# A helical minibinder against an Actinomycetes flavin oxidoreductase

The surface covered by this binder, on a flavin oxidoreductase from Actinomycetes, consisted of β-strands bordered by loops and a short stretch of helix. It offered a mixture of hydrophobic side chains, charged groups and exposed backbone, across which the 89-residue binder laid two helices.

Target sequence: MTTAPHPSEPDRDVAHPAEAASLDGALDRESFGALFRRHPAGVAVVTLLDDGVPVGFTATSVISVSAQPAVLAFSINDTSSSWPAVSRAESVTINLLAADQRQVSTVFATSGVDRFAQADWQQLPTGEPVLRGTSGWISGHVLQRVPAGGSHLVLVAADRAQVFDAEPLVYRNRAYHQLIEYEI

Starting binder sequence: SKKLTPEEREALIKALPTQMAVLQLGAKLNAQQLETIKDLQEQVKNAKDPKERKALTEELMENIDSHRHDMKNHESEVGRRIADVKLLQ

The predicted pose of the binder on its target:
């Protein structure tokens, strides 16, 4: 499903996509990345236990798939240090970061640090780590891990959730943002 | 042999349709993975170019690994639902 452009002052000289794609029938890596870096995304941290050890990583790919049954998805690169744990996982928690949690996002995107030593977290009764201070979280069990290029799409059936009052953290153009409601 | 309170029993009965829908979805997804694996096996068999065959084989192995873990999770979920039914008896 494609979304229509939301033009606030669109550039009418945007290059015709068919010409860019026709050479090999596929969009090149640089062009694809340049477009998606401009697309705003909510920031999440995926957390899980792997053989009793907490694992977590920052994701900007979380989407709602279905409300009934409740299903979500996220992607993870096969080269991620977290992928081995996710490949084995029974369950995960999706922690939707709050606007004041840029440092949490950075920590869970940084290799070689003890991420959970620097985080404010607790465990669910079922053992999964959950981060405190977020705008909400969803815990659930993995339905499927679908290979997709150099990544996997992970489908999760949601089992539990909490919603909190904090406003969400947003990521675009390699920078963090907070939402500002349109002026009434 | 734990016994459910009346409240716990009612909640479990109420959750059954959603839990069944999740099991059915998982089963369907696993069946689709098998069809993908079968298709990839045929493609590997028919590939004549060594570079193409290598890439298809790697994709096949990734799908098999995912299927193994997804089936294990599904079996665990089935086990939990069987345990739930036993509590209602």

All structures and binding effects described here were computed, and none was measured. Each variant was made from the working design, meaning the best design up to that point, and compared with it.

## Helix 1 against the target's strands

The first variant, L29S, was predicted to impair binding severely. Leu29, in the binder's first helix, had rested against target Leu143, Gln144 and Leu155, with its backbone hydrogen-bonded to Gln144. The variant could not be placed reliably on the target, probably because serine is too small and polar to cover this largely hydrophobic patch.

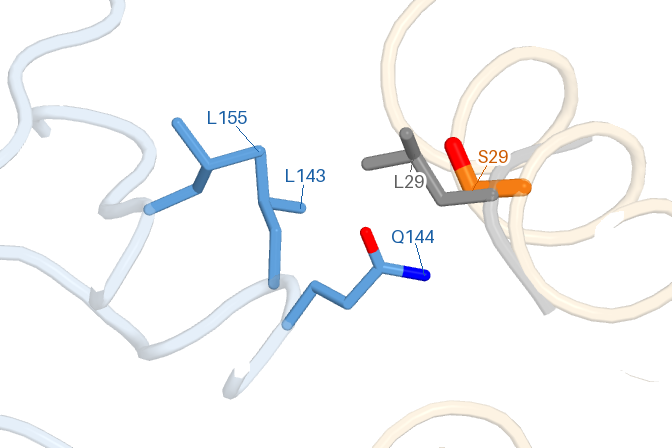
L29S is overlaid on the earlier pose, with the old side chain in gray, the new one in orange, and target Leu143, Gln144 and Leu155 in blue. Each close-up shows one of several predicted models, with close polar atoms joined by dashes; the discussion ignores those that don't recur across predictions.

Pairing L29R with E62R also greatly impaired predicted binding, and no dependable complex emerged. Glu62, in helix 2, had touched target Pro147 near the like-charged Asp78, so reversing its charge might have eased a repulsion. Any such benefit may have been swamped by placing a charge against the target's leucines.

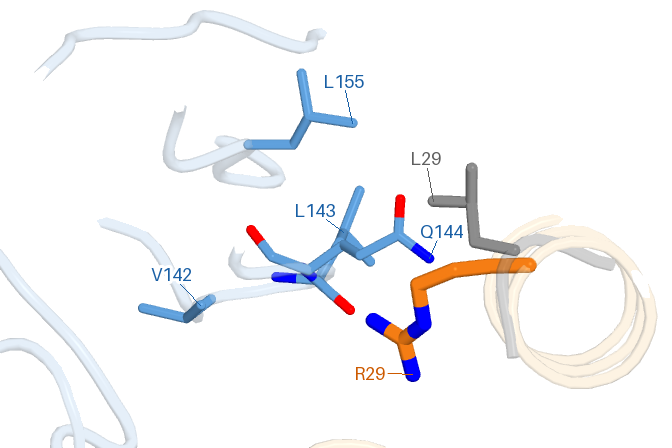
L29R is superimposed on the earlier pose beside target Val142, Leu143, Gln144 and Leu155.

## Helix 2 and the helix 1 positions alongside it

E59F with H69N, both in helix 2, was predicted to improve binding, and this variant became the working design. Glu59 had made no lasting contact, whereas Phe59 lay against target Pro147, whose ring is a good partner for an aromatic side chain. Binder Asn69 kept the histidine's hydrogen bond to the backbone of target Ser87 but gave up its other contacts with Ser87, Arg88 and Arg145. The new packing plausibly supplied the gain, although neither mutation was tried alone.

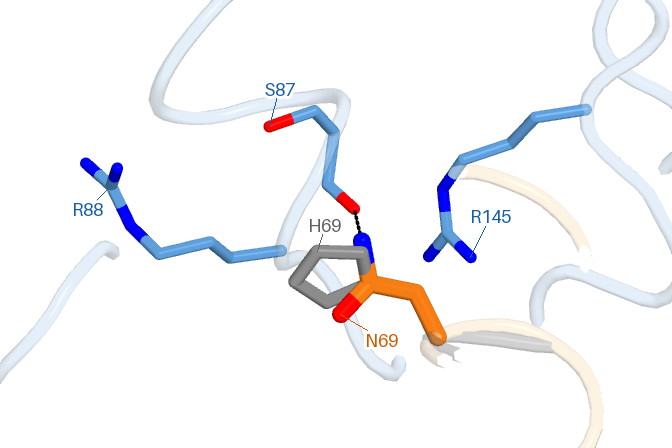
H69N is shown with target Ser87, Arg88 and Arg145.

A large predicted impairment followed from V22R with D70M, leaving the binder's position uncertain. Val22, in helix 1, had only grazed target Pro69, His141, Leu143 and Ala157. Asp70, in helix 2, had leaned on target Gln144 and held Arg145 through both a salt bridge and a hydrogen bond to its backbone. Methionine cannot replace those polar interactions, and arginine may have suited the mostly nonpolar surroundings of position 22 poorly.

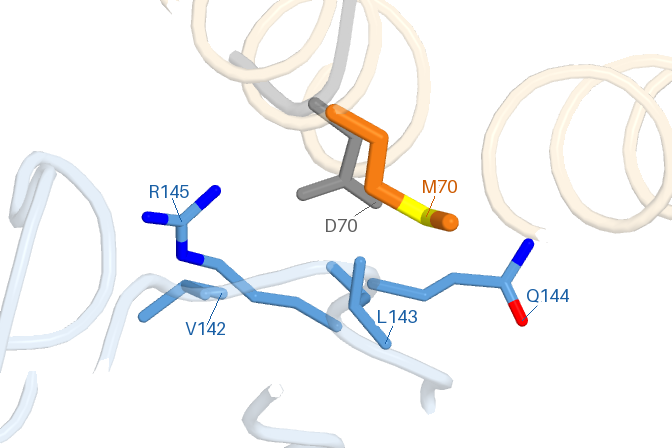
D70M is laid over the earlier pose next to target Val142, Leu143, Gln144 and Arg145.

The variant carrying L29F and E77K was predicted to impair binding sharply and gave no trustworthy arrangement. Phenylalanine kept binder position 29 hydrophobic, but its rigid ring may not have fitted against target Leu143 and Leu155. The charge reversal at Glu77, a helix 2 residue that had touched target His141, could also have contributed.

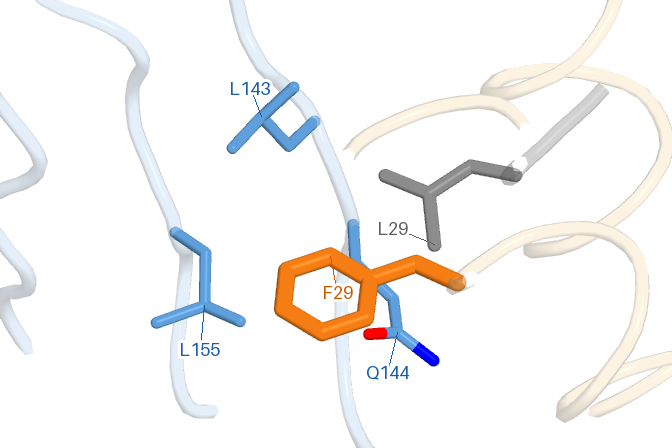
L29F is shown facing target Leu143, Gln144 and Leu155.

Together, V22Y and E77A left predicted binding essentially unchanged and were not carried forward. Tyr22 settled against target Pro69, Ala70, His141 and Ala157 and hydrogen-bonded to the backbone of Ala70 and Ala158. Binder Gln19 gained a hydrogen bond to target Asp159, while Ala77 lost the glutamate's contact with His141. Gains and losses may have cancelled, a reminder that added contacts need not make a better design.

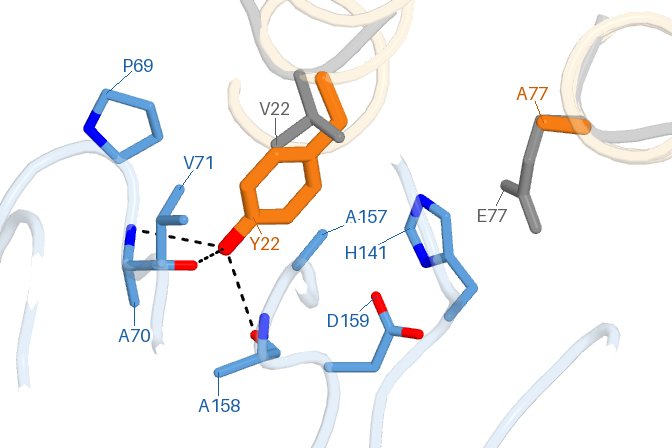
V22Y and E77A appear among target Pro69, Ala70, His141, Ala157, Ala158 and Asp159.

Combining L29N with Q33E strongly impaired modelled binding, and the complex could not be predicted with confidence. Gln33, a turn along helix 1 from Leu29, had lain against target Gln144, and the mutation put a negative charge there. Asparagine is close to leucine in size but polar, so it probably covered the target's hydrophobic patch poorly.

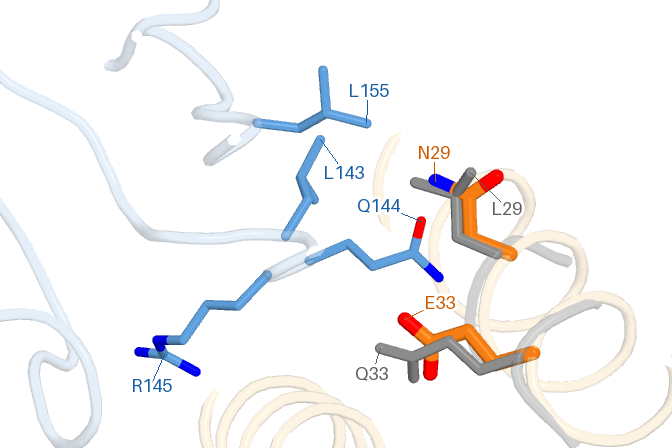
L29N and Q33E are mapped onto the earlier pose with target Leu143, Gln144, Arg145 and Leu155.

On its own, V22M was predicted to impair binding. Methionine made fuller contact than valine had, reaching target Pro69, Ala70, Val71 and Ala157, while binder Leu29 lost touch with target Leu155. Helix 1 may have shifted, but the contacts did not clearly explain the result, and the bulkier tyrosine had been tolerated alongside E77A.

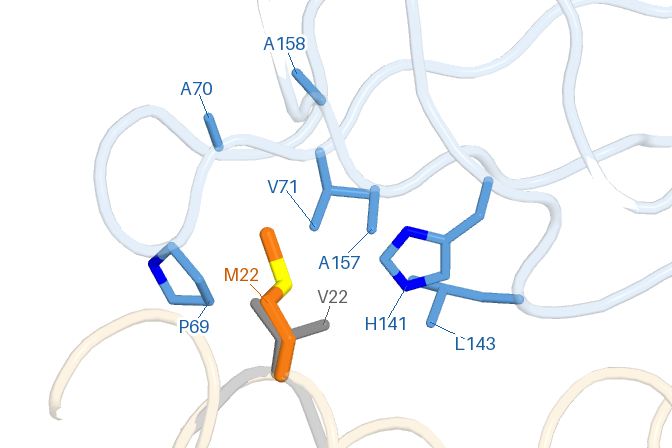
V22M is shown near target Pro69, Ala70, Val71 and Ala157.

## Along the strand from target Leu143 to Pro147

L29S returned in combination with S66N, and predicted binding was severely impaired, with no settled placement. Ser66, in helix 2, had sat against target Arg145 and hydrogen-bonded to its backbone. Asparagine might have disturbed that close fit, but L29S had been so damaging alone that little could be learned about S66N.

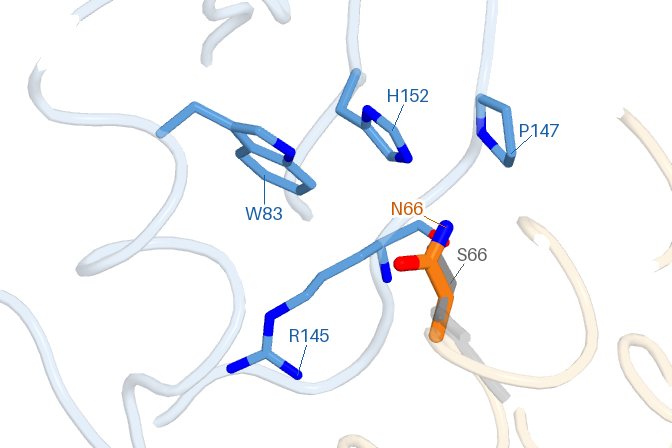
S66N appears with target Trp83, Arg145, Pro147 and His152.

D70M with E77W was likewise predicted to impair binding greatly and yielded no credible complex. Tryptophan added bulk where binder Glu77 had met target His141, and methionine again removed the charge that paired with target Arg145. Both variants containing D70M fared badly, which suggested that Asp70 mattered, though each carried another mutation.

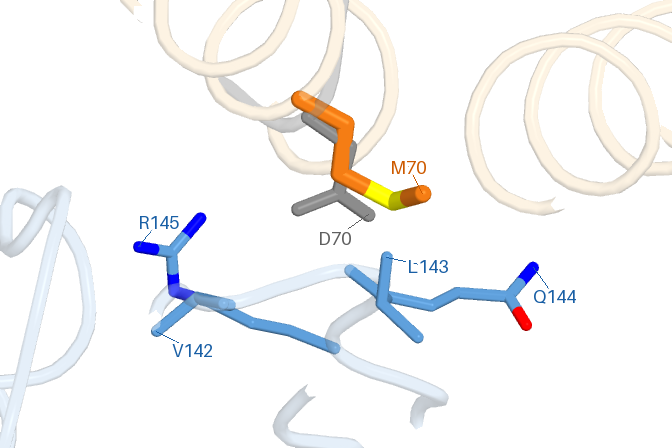
D70M is shown along target Val142, Leu143, Gln144 and Arg145.

With E62D and S66F, the computed impairment was again large and the binding mode unresolved. Aspartate shortened the binder side chain that had touched target Pro147 while keeping a negative charge like that of nearby target Asp78. Phenylalanine seemed the likelier cause, since it replaced a small hydroxyl bonded to the target's backbone with a bulky ring.

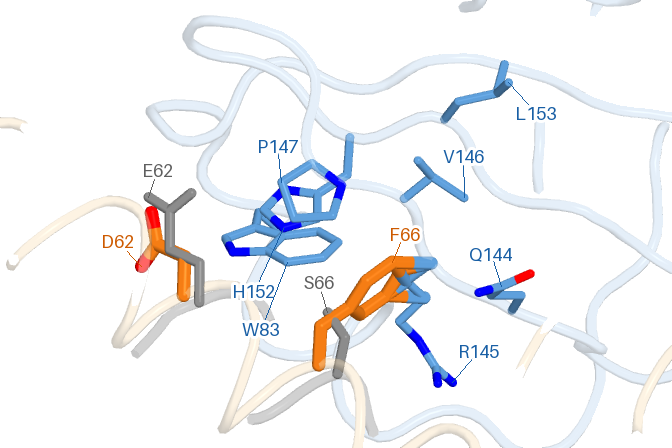
S66F and E62D are drawn with target Trp83, Arg145, Val146, Pro147 and His152.

The single mutation L29W was predicted to impair binding heavily. No reliable structure showed its contacts, but the indole was probably too large for the space over target Leu143, Gln144 and Leu155. Taken with L29S, this suggested that the site required a particular shape as well as hydrophobicity.

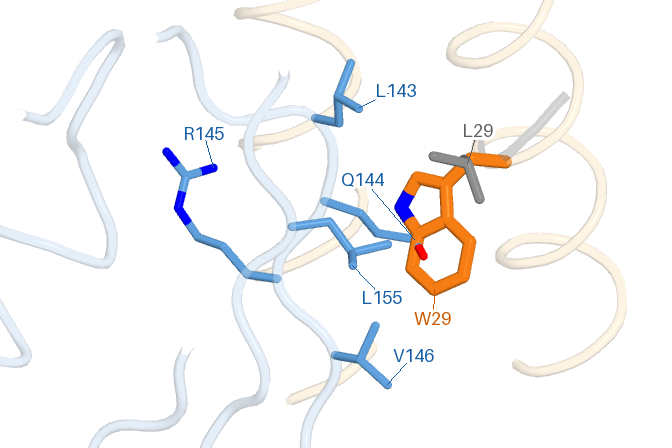
L29W is overlaid on the earlier pose against target Leu143, Gln144, Arg145 and Leu155.

## Polar groups around target Gln68, Gln144 and Arg145

A21Q with N69Q was predicted to improve binding, and both mutations entered the working design. Ala21, in helix 1, had lacked a steady partner, whereas Gln21 hydrogen-bonded to Gln68 in a target loop. Binder Gln69 traded the hydrogen bond to the backbone of target Ser87 for one to the backbone of Arg88, and lay against Arg88 and Arg145. Glutamine's longer reach may have helped at either position. The gain came even though binder Leu29 lost contact with target Leu155.

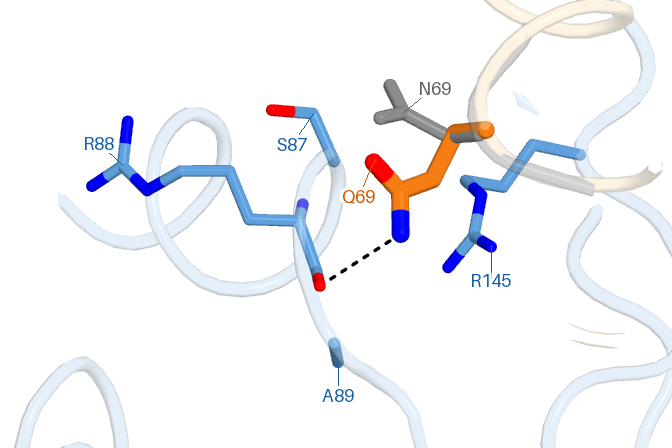
N69Q is shown beside target Ser87, Arg88, Ala89 and Arg145.

Next came D70N, which impaired predicted binding. Asn70 still touched target Gln144 and Arg145 and hydrogen-bonded to both, but the neutral amide could not form the salt bridge. Elsewhere, binder Ser66 and Gln69 lost their hydrogen bonds to the target's backbone, although binder Gln33 gained one and Leu29 again reached target Leu155. Because asparagine nearly matches aspartate in shape, the negative charge was probably what mattered.

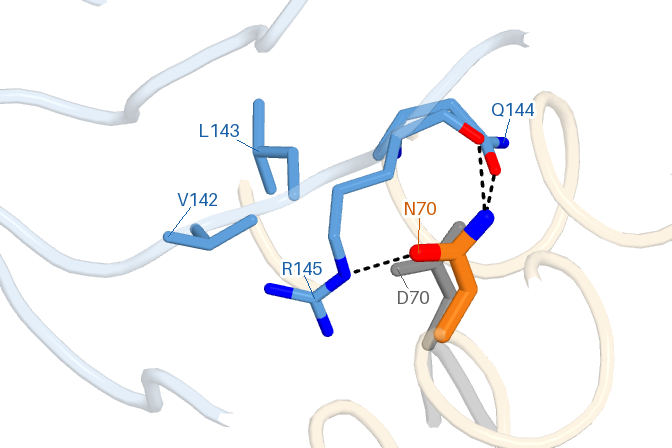
D70N appears opposite target Val142, Leu143, Gln144 and Arg145.

Q33R was predicted to improve binding greatly and was kept. Where glutamine had simply rested against target Gln144, Arg33 hydrogen-bonded to that residue and to the backbone of target Arg145. Binder Asn30 also gained a hydrogen bond to Gln144, while the one from the Leu29 backbone disappeared. Arginine's length and hydrogen-bond donors probably let it reach acceptors on neighbouring residues of the strand at once.

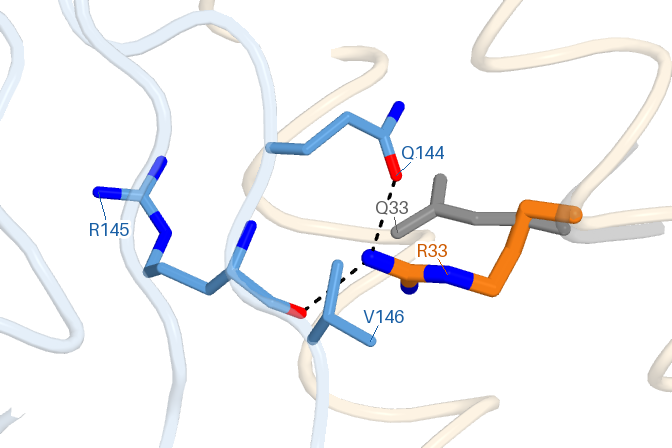
Q33R is shown with target Gln144, Arg145 and Val146.

## The interface as a whole

The best design overall carried A21Q, Q33R, E59F and H69Q, the last by way of asparagine, and was predicted to bind far better than the start.

Final binder sequence: SKKLTPEEREALIKALPTQMQVLQLGAKLNAQRLETIKDLQEQVKNAKDPKERKALTEFLMENIDSHRQDMKNHESEVGRRIADVKLLQ

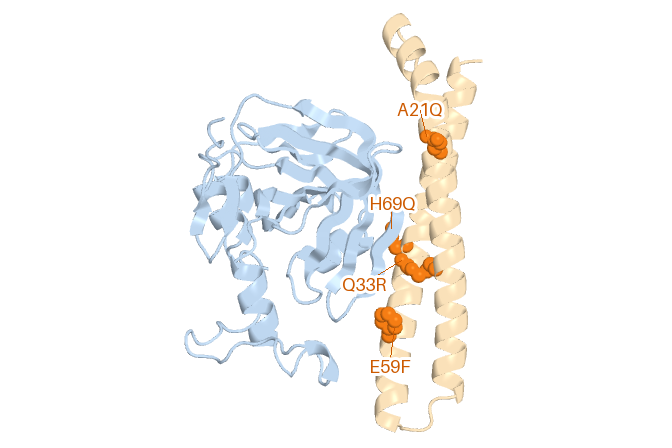
The final complex is shown with the target in pale blue, the binder in pale orange and the side chains that differ from the start as orange spheres.

The predictions favored a binder centred on target Leu143, Gln144 and Arg145. The clearest preferences were for leucine at binder position 29 over the hydrophobic patch, negatively charged aspartate at 70 opposite Arg145, and arginine at 33 to hydrogen-bond with the strand. Paired mutations gave less direct support for a small hydroxyl side chain at 66, an aromatic ring at 59 against target Pro147, and glutamines at 21 and 69 reaching target Gln68 and Arg88.

They argued against polar, charged or aromatic replacements at binder position 29, removal of the charge at 70, methionine at 22 and, more tentatively, a bulky side chain at 66. The favored pattern kept the central leucine and the salt bridge intact and surrounded them with polar side chains long enough to reach the target's amides and exposed backbone.